# Mutations in a nanobody against OsmC

The target is the bacterial osmotically inducible protein OsmC: MVQINIEYLGDLHCKLKHGPSGQEFLTDAPVDNQGKGEYFSPTDLAATAMGSCIATIMGIKSREHNIDIKGMKITVLKEMMNQPYRRIKKLMLDVVFPYELNEHDFTIMKNVIKTCPVTRSLHPDIEIEVEYRFAEINK

The starting nanobody, numbered sequentially along its chain, is: EVQLVESGGGLVQPGGSLTLSCAASGFTFSDYAMAWYRQAPGKKRELVAFISIKGWTMYMDSVKGRFTISRDNAKNSVYLQMNSLRAEDTAVYYCAASNTSYPRRSWGQGTLVTVSS

Modelled complex:
Amino acid sequence: MVQINIEYLGDLHCKLKHGPSGQEFLTDAPVDNQGKGEYFSPTDLAATAMGSCIATIMGIKSREHNIDIKGMKITVLKEMMNQPYRRIKKLMLDVVFPYELNEHDFTIMKNVIKTCPVTRSLHPDIEIEVEYRFAEINK
Amino acid sequence: EVQLVESGGGLVQPGGSLTLSCAASGFTFSDYAMAWYRQAPGKKRELVAFISIKGWTMYMDSVKGRFTISRDNAKNSVYLQMNSLRAEDTAVYYCAASNTSYPRRSWGQGTLVTVSS
């Protein structure tokens, strides 16, 4: 069981502490919801969790299959909705592998989306769209 | 066979505008993500703008707010509207297509954009 402590500091700022590691960071409300946008918002953290989960599980699979993906980059675009109520509508991910994987290795990496714990834990109505690219090698 | 043909490049003054077009054939256009890349002399080819099969877009930081990528699936075409052009935008611009099943890129021949006083 993992304990996470959250303290409301006022002015829509929170301090978060990850119990096992002692890591701390701050959140803020987004600018479009009364915040100053000085730190990640709670829904930014949800989007971040999706991207980092995919990268981490791909990392685990890459070890198992001897695929080197060091330098892989993921960009996450978060689209909100306000009706019927405010929530994440869509997460769009751009996954860039550091070089062209062969088809077998690419299929192994692509299948991570289906088994990522965050993907399985998020609200099922959130639309998730993923595009994959290979980094440009000097030509 | 995938075929991509760029057009619309040319000479333009700083602050000017150009629209690049890419006509695609030889594949089911709506199944491909499309992108514009550019390459200045002596530099690596770099992603300028990307548009997914579902229509969401990404841009390199230096072109955000100035460039707009769009696609017309009925015309099998992708466009790059370039506004507020700067000297550093001078490059050969390439249309690229990638299938989401295996995203090896296919390239066009390129079109030259020169931004000069």

All structures and binding effects here are computed, and would need experiments to confirm them.

1. The model says that mutating the binder's P to K at position 103 weakens the interface. This CDR3 proline rests against the target's F106, Y132 and F134. The lysine variant cannot be placed reliably, but a flexible, charged chain is plausibly a poor substitute for a compact ring among aromatics. The starting design remains our template, the best design so far.

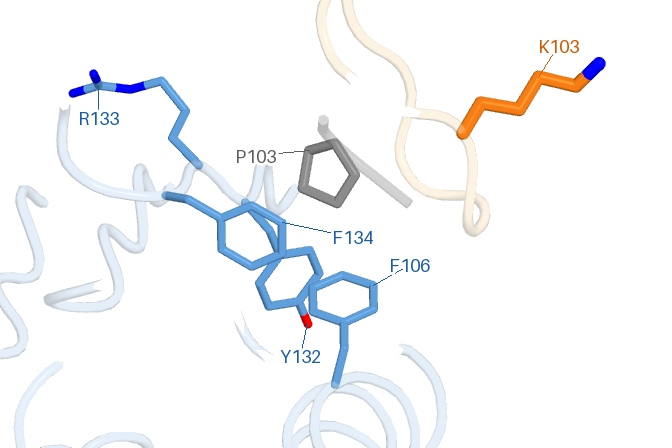
P to K at position 103, laid onto the template's pose, with the old side chain gray, the new one orange, and target F106, Y132, R133 and F134 blue. Dashes in these pictures mark polar contacts in a single prediction; the text goes by what most predictions agree on, which may be fewer bonds.

2. What W to F at position 56 and Y to S at position 102 do to predicted binding is weaken it. In CDR2, W56 lies across the target's strands, around L77 and M92, and hydrogen-bonds to E129. In CDR3, Y102 reaches target E100, F106 and F134. The variant's pose is uncertain, and shrinking either side chain could be responsible.

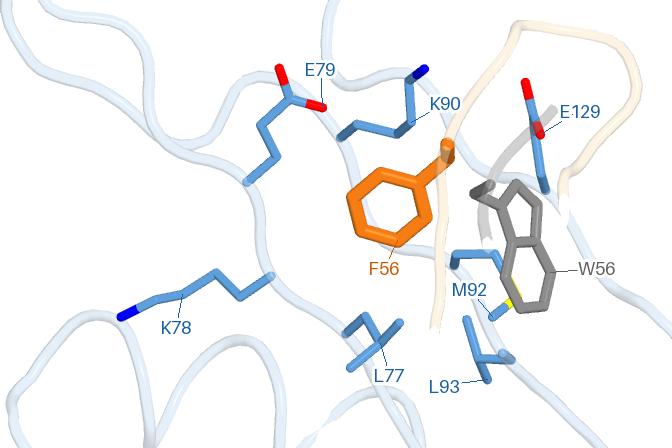
W to F at position 56, near target L77, M92, L93 and E129.

3. T to N at position 100 and R to N at position 105, when placed in the template, shift predicted binding very favorably. The binder's T100 only grazes OsmC, whereas N100 hydrogen-bonds to the backbone of target V130 and Y132 and, through its own backbone, to target K110. Binder N105 trades a salt bridge with target E136 for a hydrogen bond and gives up a bond to F134. Elsewhere, the backbone of binder I53 gains a hydrogen bond to target E131. Asparagine's amide suits an exposed strand backbone, though this trial cannot divide the credit. Both mutations enter the template.

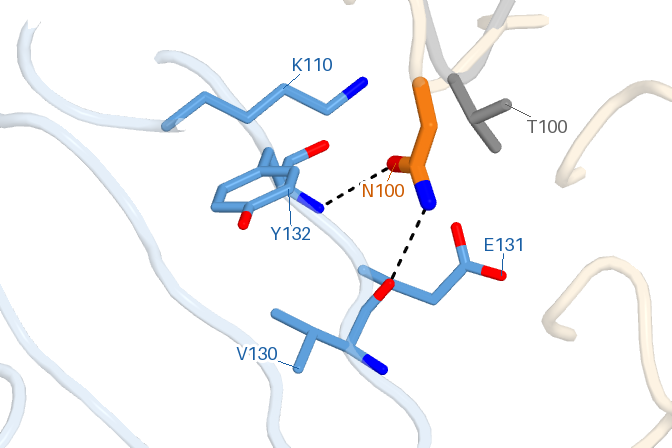
T to N at position 100, with target K110, V130, E131 and Y132.

4. If we mutate F to Y at position 50 and N to Y at position 100, the nanobody is expected to bind far worse. In CDR2, F50 sits against target E131 and R133. No dependable pose emerges for the variant. A bulky ring at binder position 100 probably cannot reproduce the amide's hydrogen bonds, although the added hydroxyl at 50 may also cost something.

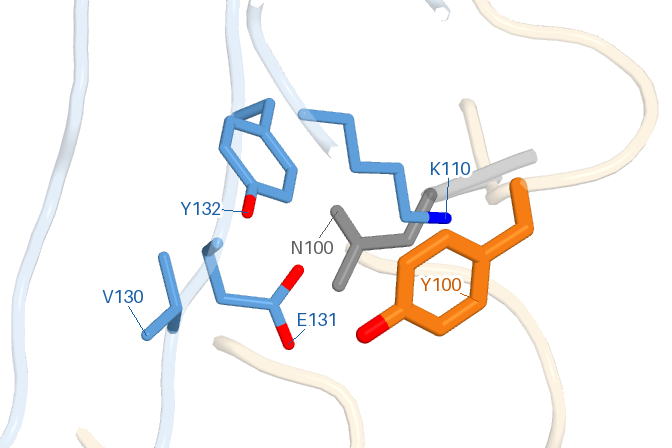
N to Y at position 100, overlaid on the template's pose beside target K110, V130, E131 and Y132.

5. Predicted affinity after S to M at position 101 stands below that of the template. Serine and methionine alike only brush the target's helix at F106 and K110, so the longer side chain finds no new partner. The contacts do not explain the decline.

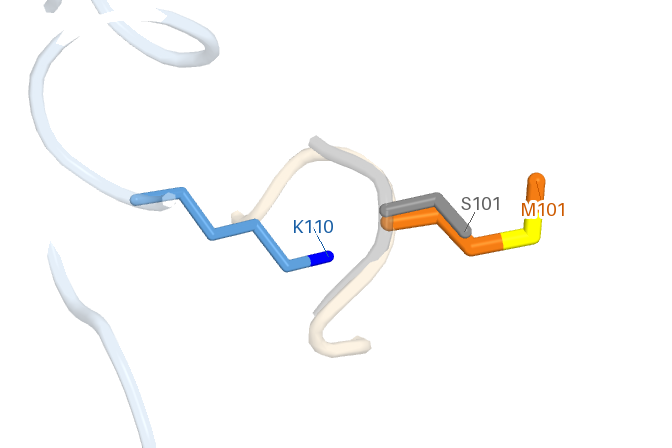
S to M at position 101, next to target K110.

6. The thing to know about W to F at position 56 with R to K at position 104 is that the pair weakens the modelled interaction. Lysine preserves arginine's salt bridge to target E100. Phenylalanine, however, keeps only target M92, losing the packing against L77, L93, D94 and E131 and the hydrogen bond to E129. Binder S52 picks up a bond to that glutamate, while binder I53 loses its backbone bond. The smaller ring, which lacks tryptophan's NH donor, is the likelier cause.

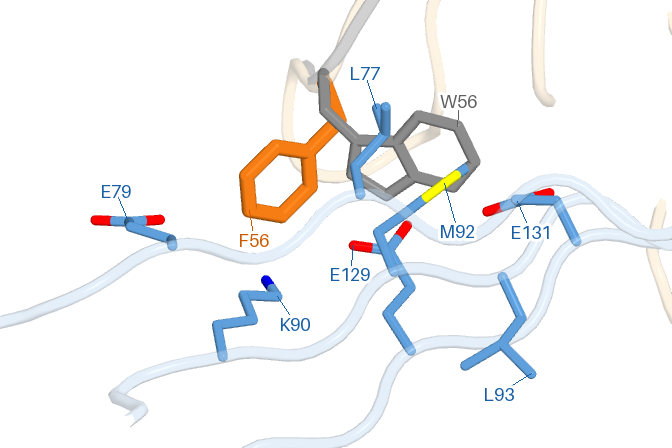
W to F at position 56, among target L77, M92, E129 and E131.

7. The model says that W to F at position 56, M to R at position 58, S to D at position 101 and Y to I at position 102 together greatly weaken the interface. In the template, M58 touches target T75 and D94, while binder W56 and Y102 each cover a broad patch. Replacing both aromatics could account for the drop, but without a trustworthy pose or separate variants, we cannot judge each mutation here.

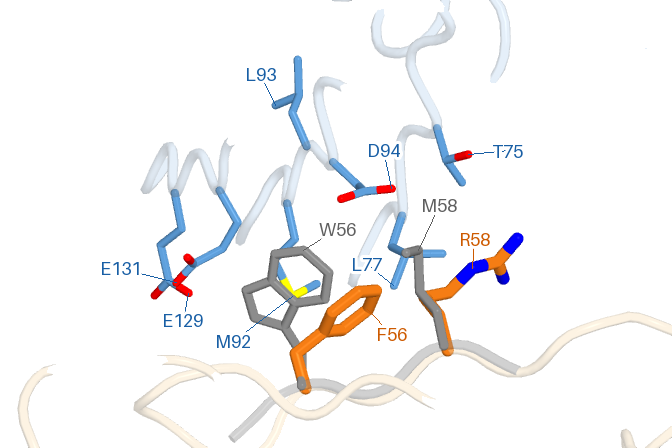
W to F at position 56 and M to R at position 58, laid onto the template's pose near target T75, L77, M92 and D94.

8. What S to V at position 52 does to predicted binding is weaken it sharply. Either residue contacts target E131, and binder F50 even gains contact with target D94. But the backbone of neighboring I53 loses its hydrogen bond to target E131. The branched valine may crowd this part of CDR2 out of position.

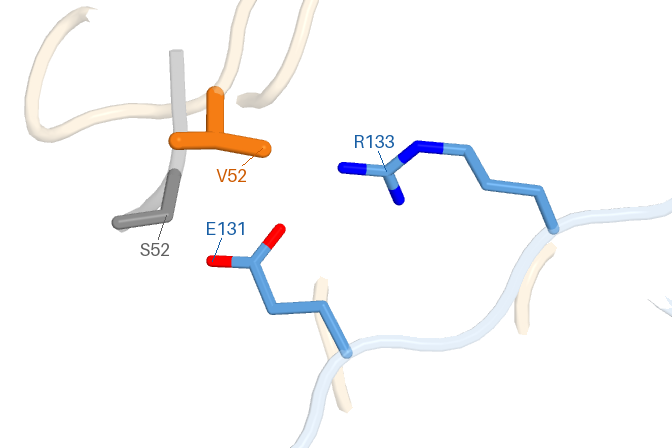
S to V at position 52, beside target E131 and R133.

9. M to L at position 58, when placed in the template, favorably shifts computed binding. The side chain keeps its contact with target D94 and exchanges T75 for L77. Leucine against leucine is plausibly a better hydrophobic match than methionine against the more polar threonine. We carry L58 forward.

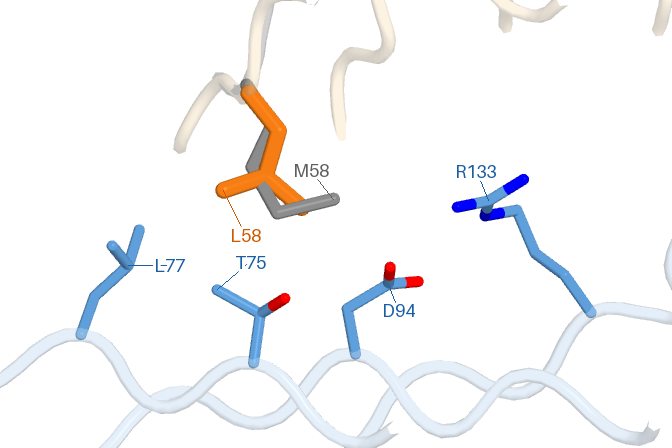
M to L at position 58, with target T75, L77, D94 and R133.

10. If we mutate N to M at position 100, the nanobody is predicted to bind much worse. Its backbone still bonds to target K110, but the hydrogen bonds to V130 and Y132 disappear, along with the local packing and the backbone bond from binder I53. This trial isolates position 100, and suggests that the target's strand needs a polar partner, which methionine cannot supply.

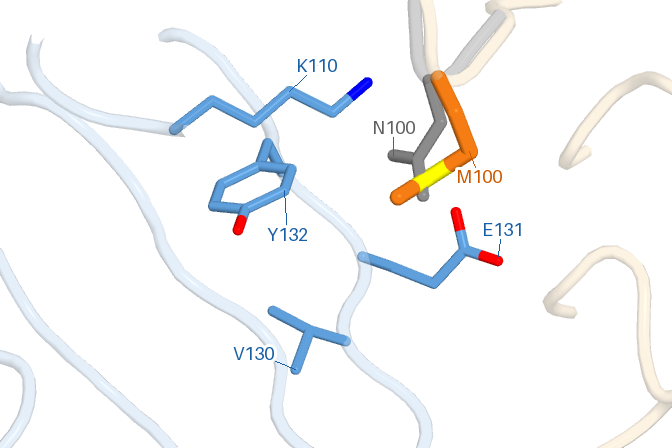
N to M at position 100, facing target K110, V130, E131 and Y132.

11. Computed affinity after N to Y at position 100 and Y to P at position 102 stands far below that of the template. The variant has no reliable placement, so we reason from what is removed: the amide that bonds to the target's strand, and the ring that meets its F106 and F134. Proline may also distort CDR3.

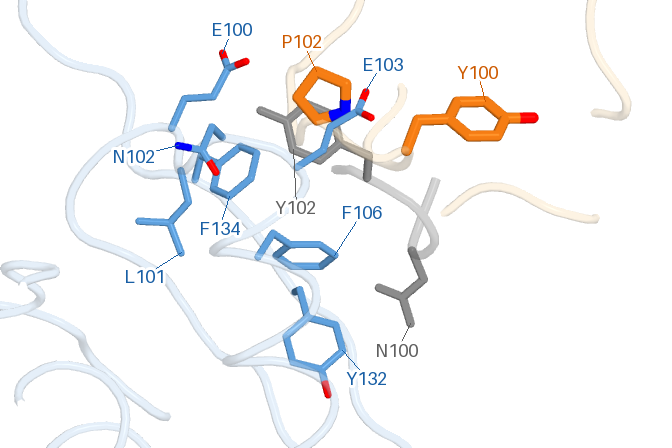
N to Y at position 100 and Y to P at position 102, overlaid on the template's pose near target E100, F106, Y132 and F134.

12. The thing to know about I to R at position 53, W to F at position 56, N to S at position 100 and Y to S at position 102 is that together they severely weaken the predicted interaction. The pose is again unresolved. The binder gives up W56, N100 and Y102, all well connected, and that loss probably masks whatever the arginine does.

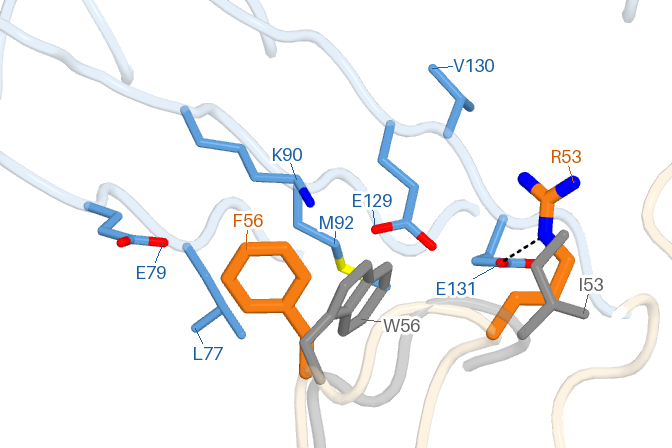
W to F at position 56 and I to R at position 53, with target L77, M92, E129 and E131.

13. The model says that L to M at position 58 with R to S at position 104 weakens the interface greatly. Methionine returns from target L77 to T75, undoing trial 9. Serine still hydrogen-bonds to target E100, but arginine's packing and salt bridge are gone. Since this loss is larger than the gain in trial 9, removing the long, positive side chain probably contributes.

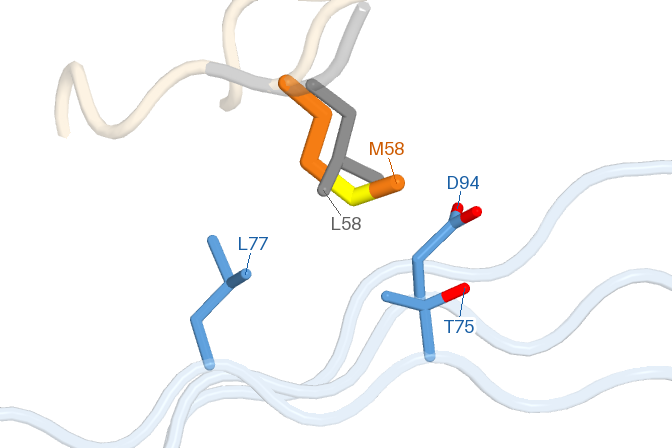
L to M at position 58, near target T75, L77 and D94.

14. What A to K at position 33, I to R at position 53, L to I at position 58 and S to D at position 101 do to predicted binding is strengthen it. In CDR1, alanine scarcely reaches OsmC, but K33 forms a salt bridge with target E131, bonds to the backbone of Y132 and lies against R133. Binder R53 keeps its backbone bond and adds another salt bridge to target E131, while binder D101 pairs with target K110. Binder I58 touches target T75 and D94, leaving L77. Complementary charge is a likely explanation, though no mutation is isolated. All four join the template.

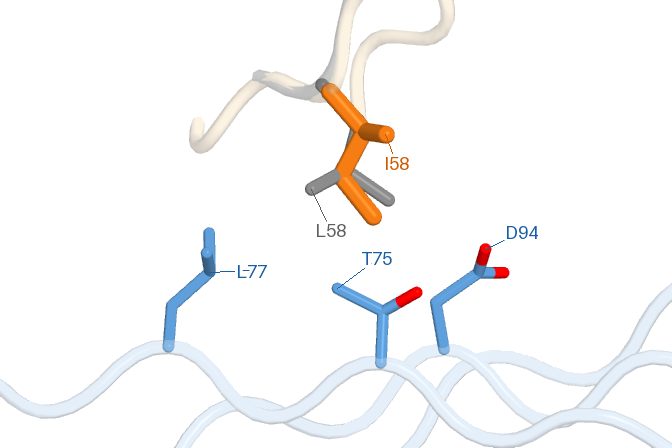
L to I at position 58, beside target T75, L77 and D94.

15. R to I at position 53 and Y to T at position 102, when placed in the template, shift modelled binding very unfavorably. Isoleucine retains the backbone bond to target E131 but loses the salt bridge. Tyrosine hydrogen-bonds to target E100 and the backbone of L101 while nestling against F106 and F134; threonine, apparently too short, makes no lasting contact. Both losses may matter.

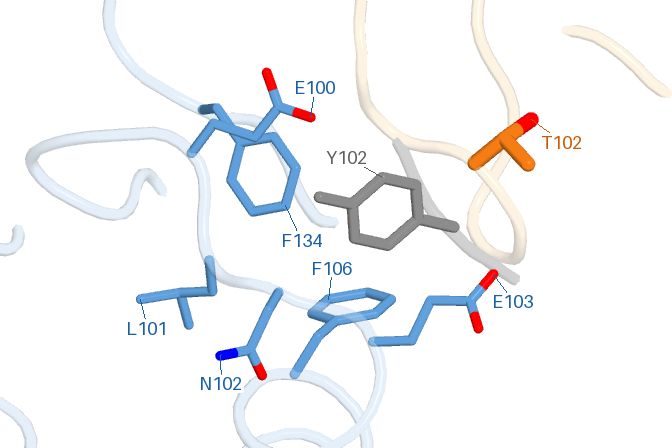
Y to T at position 102, with target E100 through E103, F106 and F134.

16. If we mutate S to L at position 52 and N to F at position 100, the nanobody is expected to bind far worse. Leucine reaches further, to target M92 and E129, but binder R53 loses its packing and backbone bond to target E131. Phenylalanine simply leans on target K110, with none of asparagine's hydrogen bonds. As in trials 8 and 10, nonpolar bulk seems to disrupt a close polar fit.

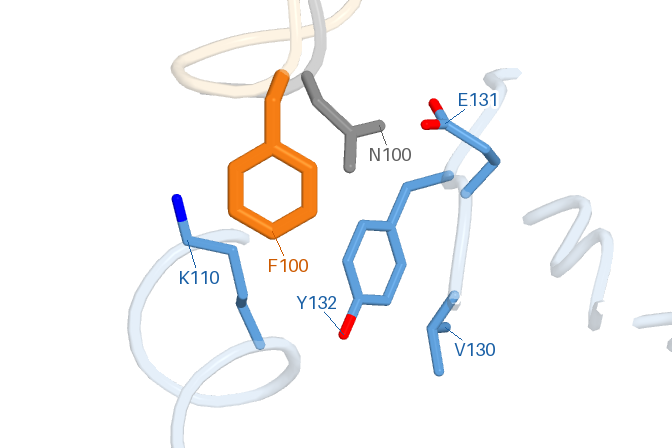
N to F at position 100, near target K110, V130, E131 and Y132.

17. Predicted affinity after R to S at position 53 and I to V at position 58 stands below that of the template. Serine keeps only the backbone bond to target E131, and the shorter valine hardly reaches target L77 and D94. The salt bridge from binder D101 to target K110 also disappears. Lost charge pairing and thinner packing could each contribute.

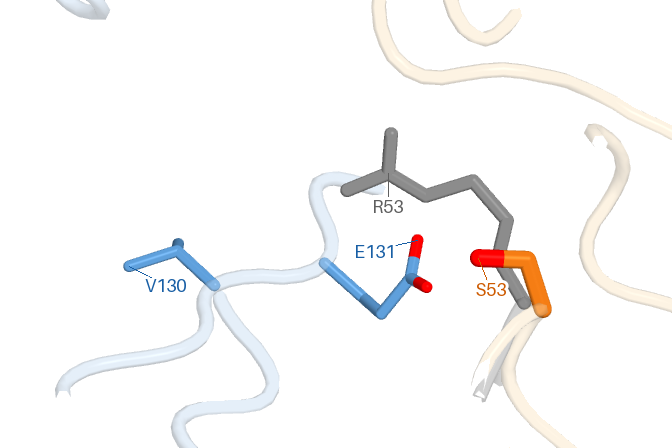
R to S at position 53, beside target V130 and E131.

The best design overall is the template from trial 14, predicted to bind far better than the start. It differs from the start by carrying K33, R53, I58, N100, D101 and N105.

Its sequence is: EVQLVESGGGLVQPGGSLTLSCAASGFTFSDYKMAWYRQAPGKKRELVAFISRKGWTIYMDSVKGRFTISRDNAKNSVYLQMNSLRAEDTAVYYCAASNNDYPRNSWGQGTLVTVSS

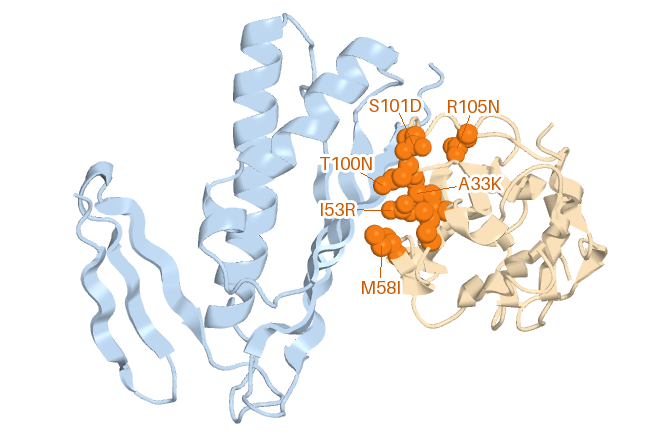
The whole final complex, with OsmC pale blue, the nanobody pale orange, and side chains that differ from the start as orange spheres.

So what does OsmC want from a binder? The predictions favor large aromatics that can also hydrogen-bond: W56 across the target's strands at L77, M92 and E129, and Y102 between the target's E100 loop and its F106 and F134. Next to that tyrosine, they favor P103 against the target's aromatic patch. They also favor a close polar fit along the target's strand from V130 to Y132, with binder N100 bonding to its backbone and a small serine at binder position 52. Single mutations support S52, N100 and P103, whereas the case for W56 and Y102 rests on contacts and combined mutations.

Around this core, the predictions favor complementary charges, again on evidence from combined mutations: binder K33 and R53 for target E131, binder D101 for target K110, and binder R104 for target E100. Binder position 58 suits a medium-sized hydrophobic residue. Leucine outperforms methionine there, and the best design carries isoleucine, although that exchange is never tested alone.

The predictions argue against nonpolar bulk at binder positions 52 and 100, methionine at 101, lysine at 103, and smaller replacements for the aromatics at 56 and 102.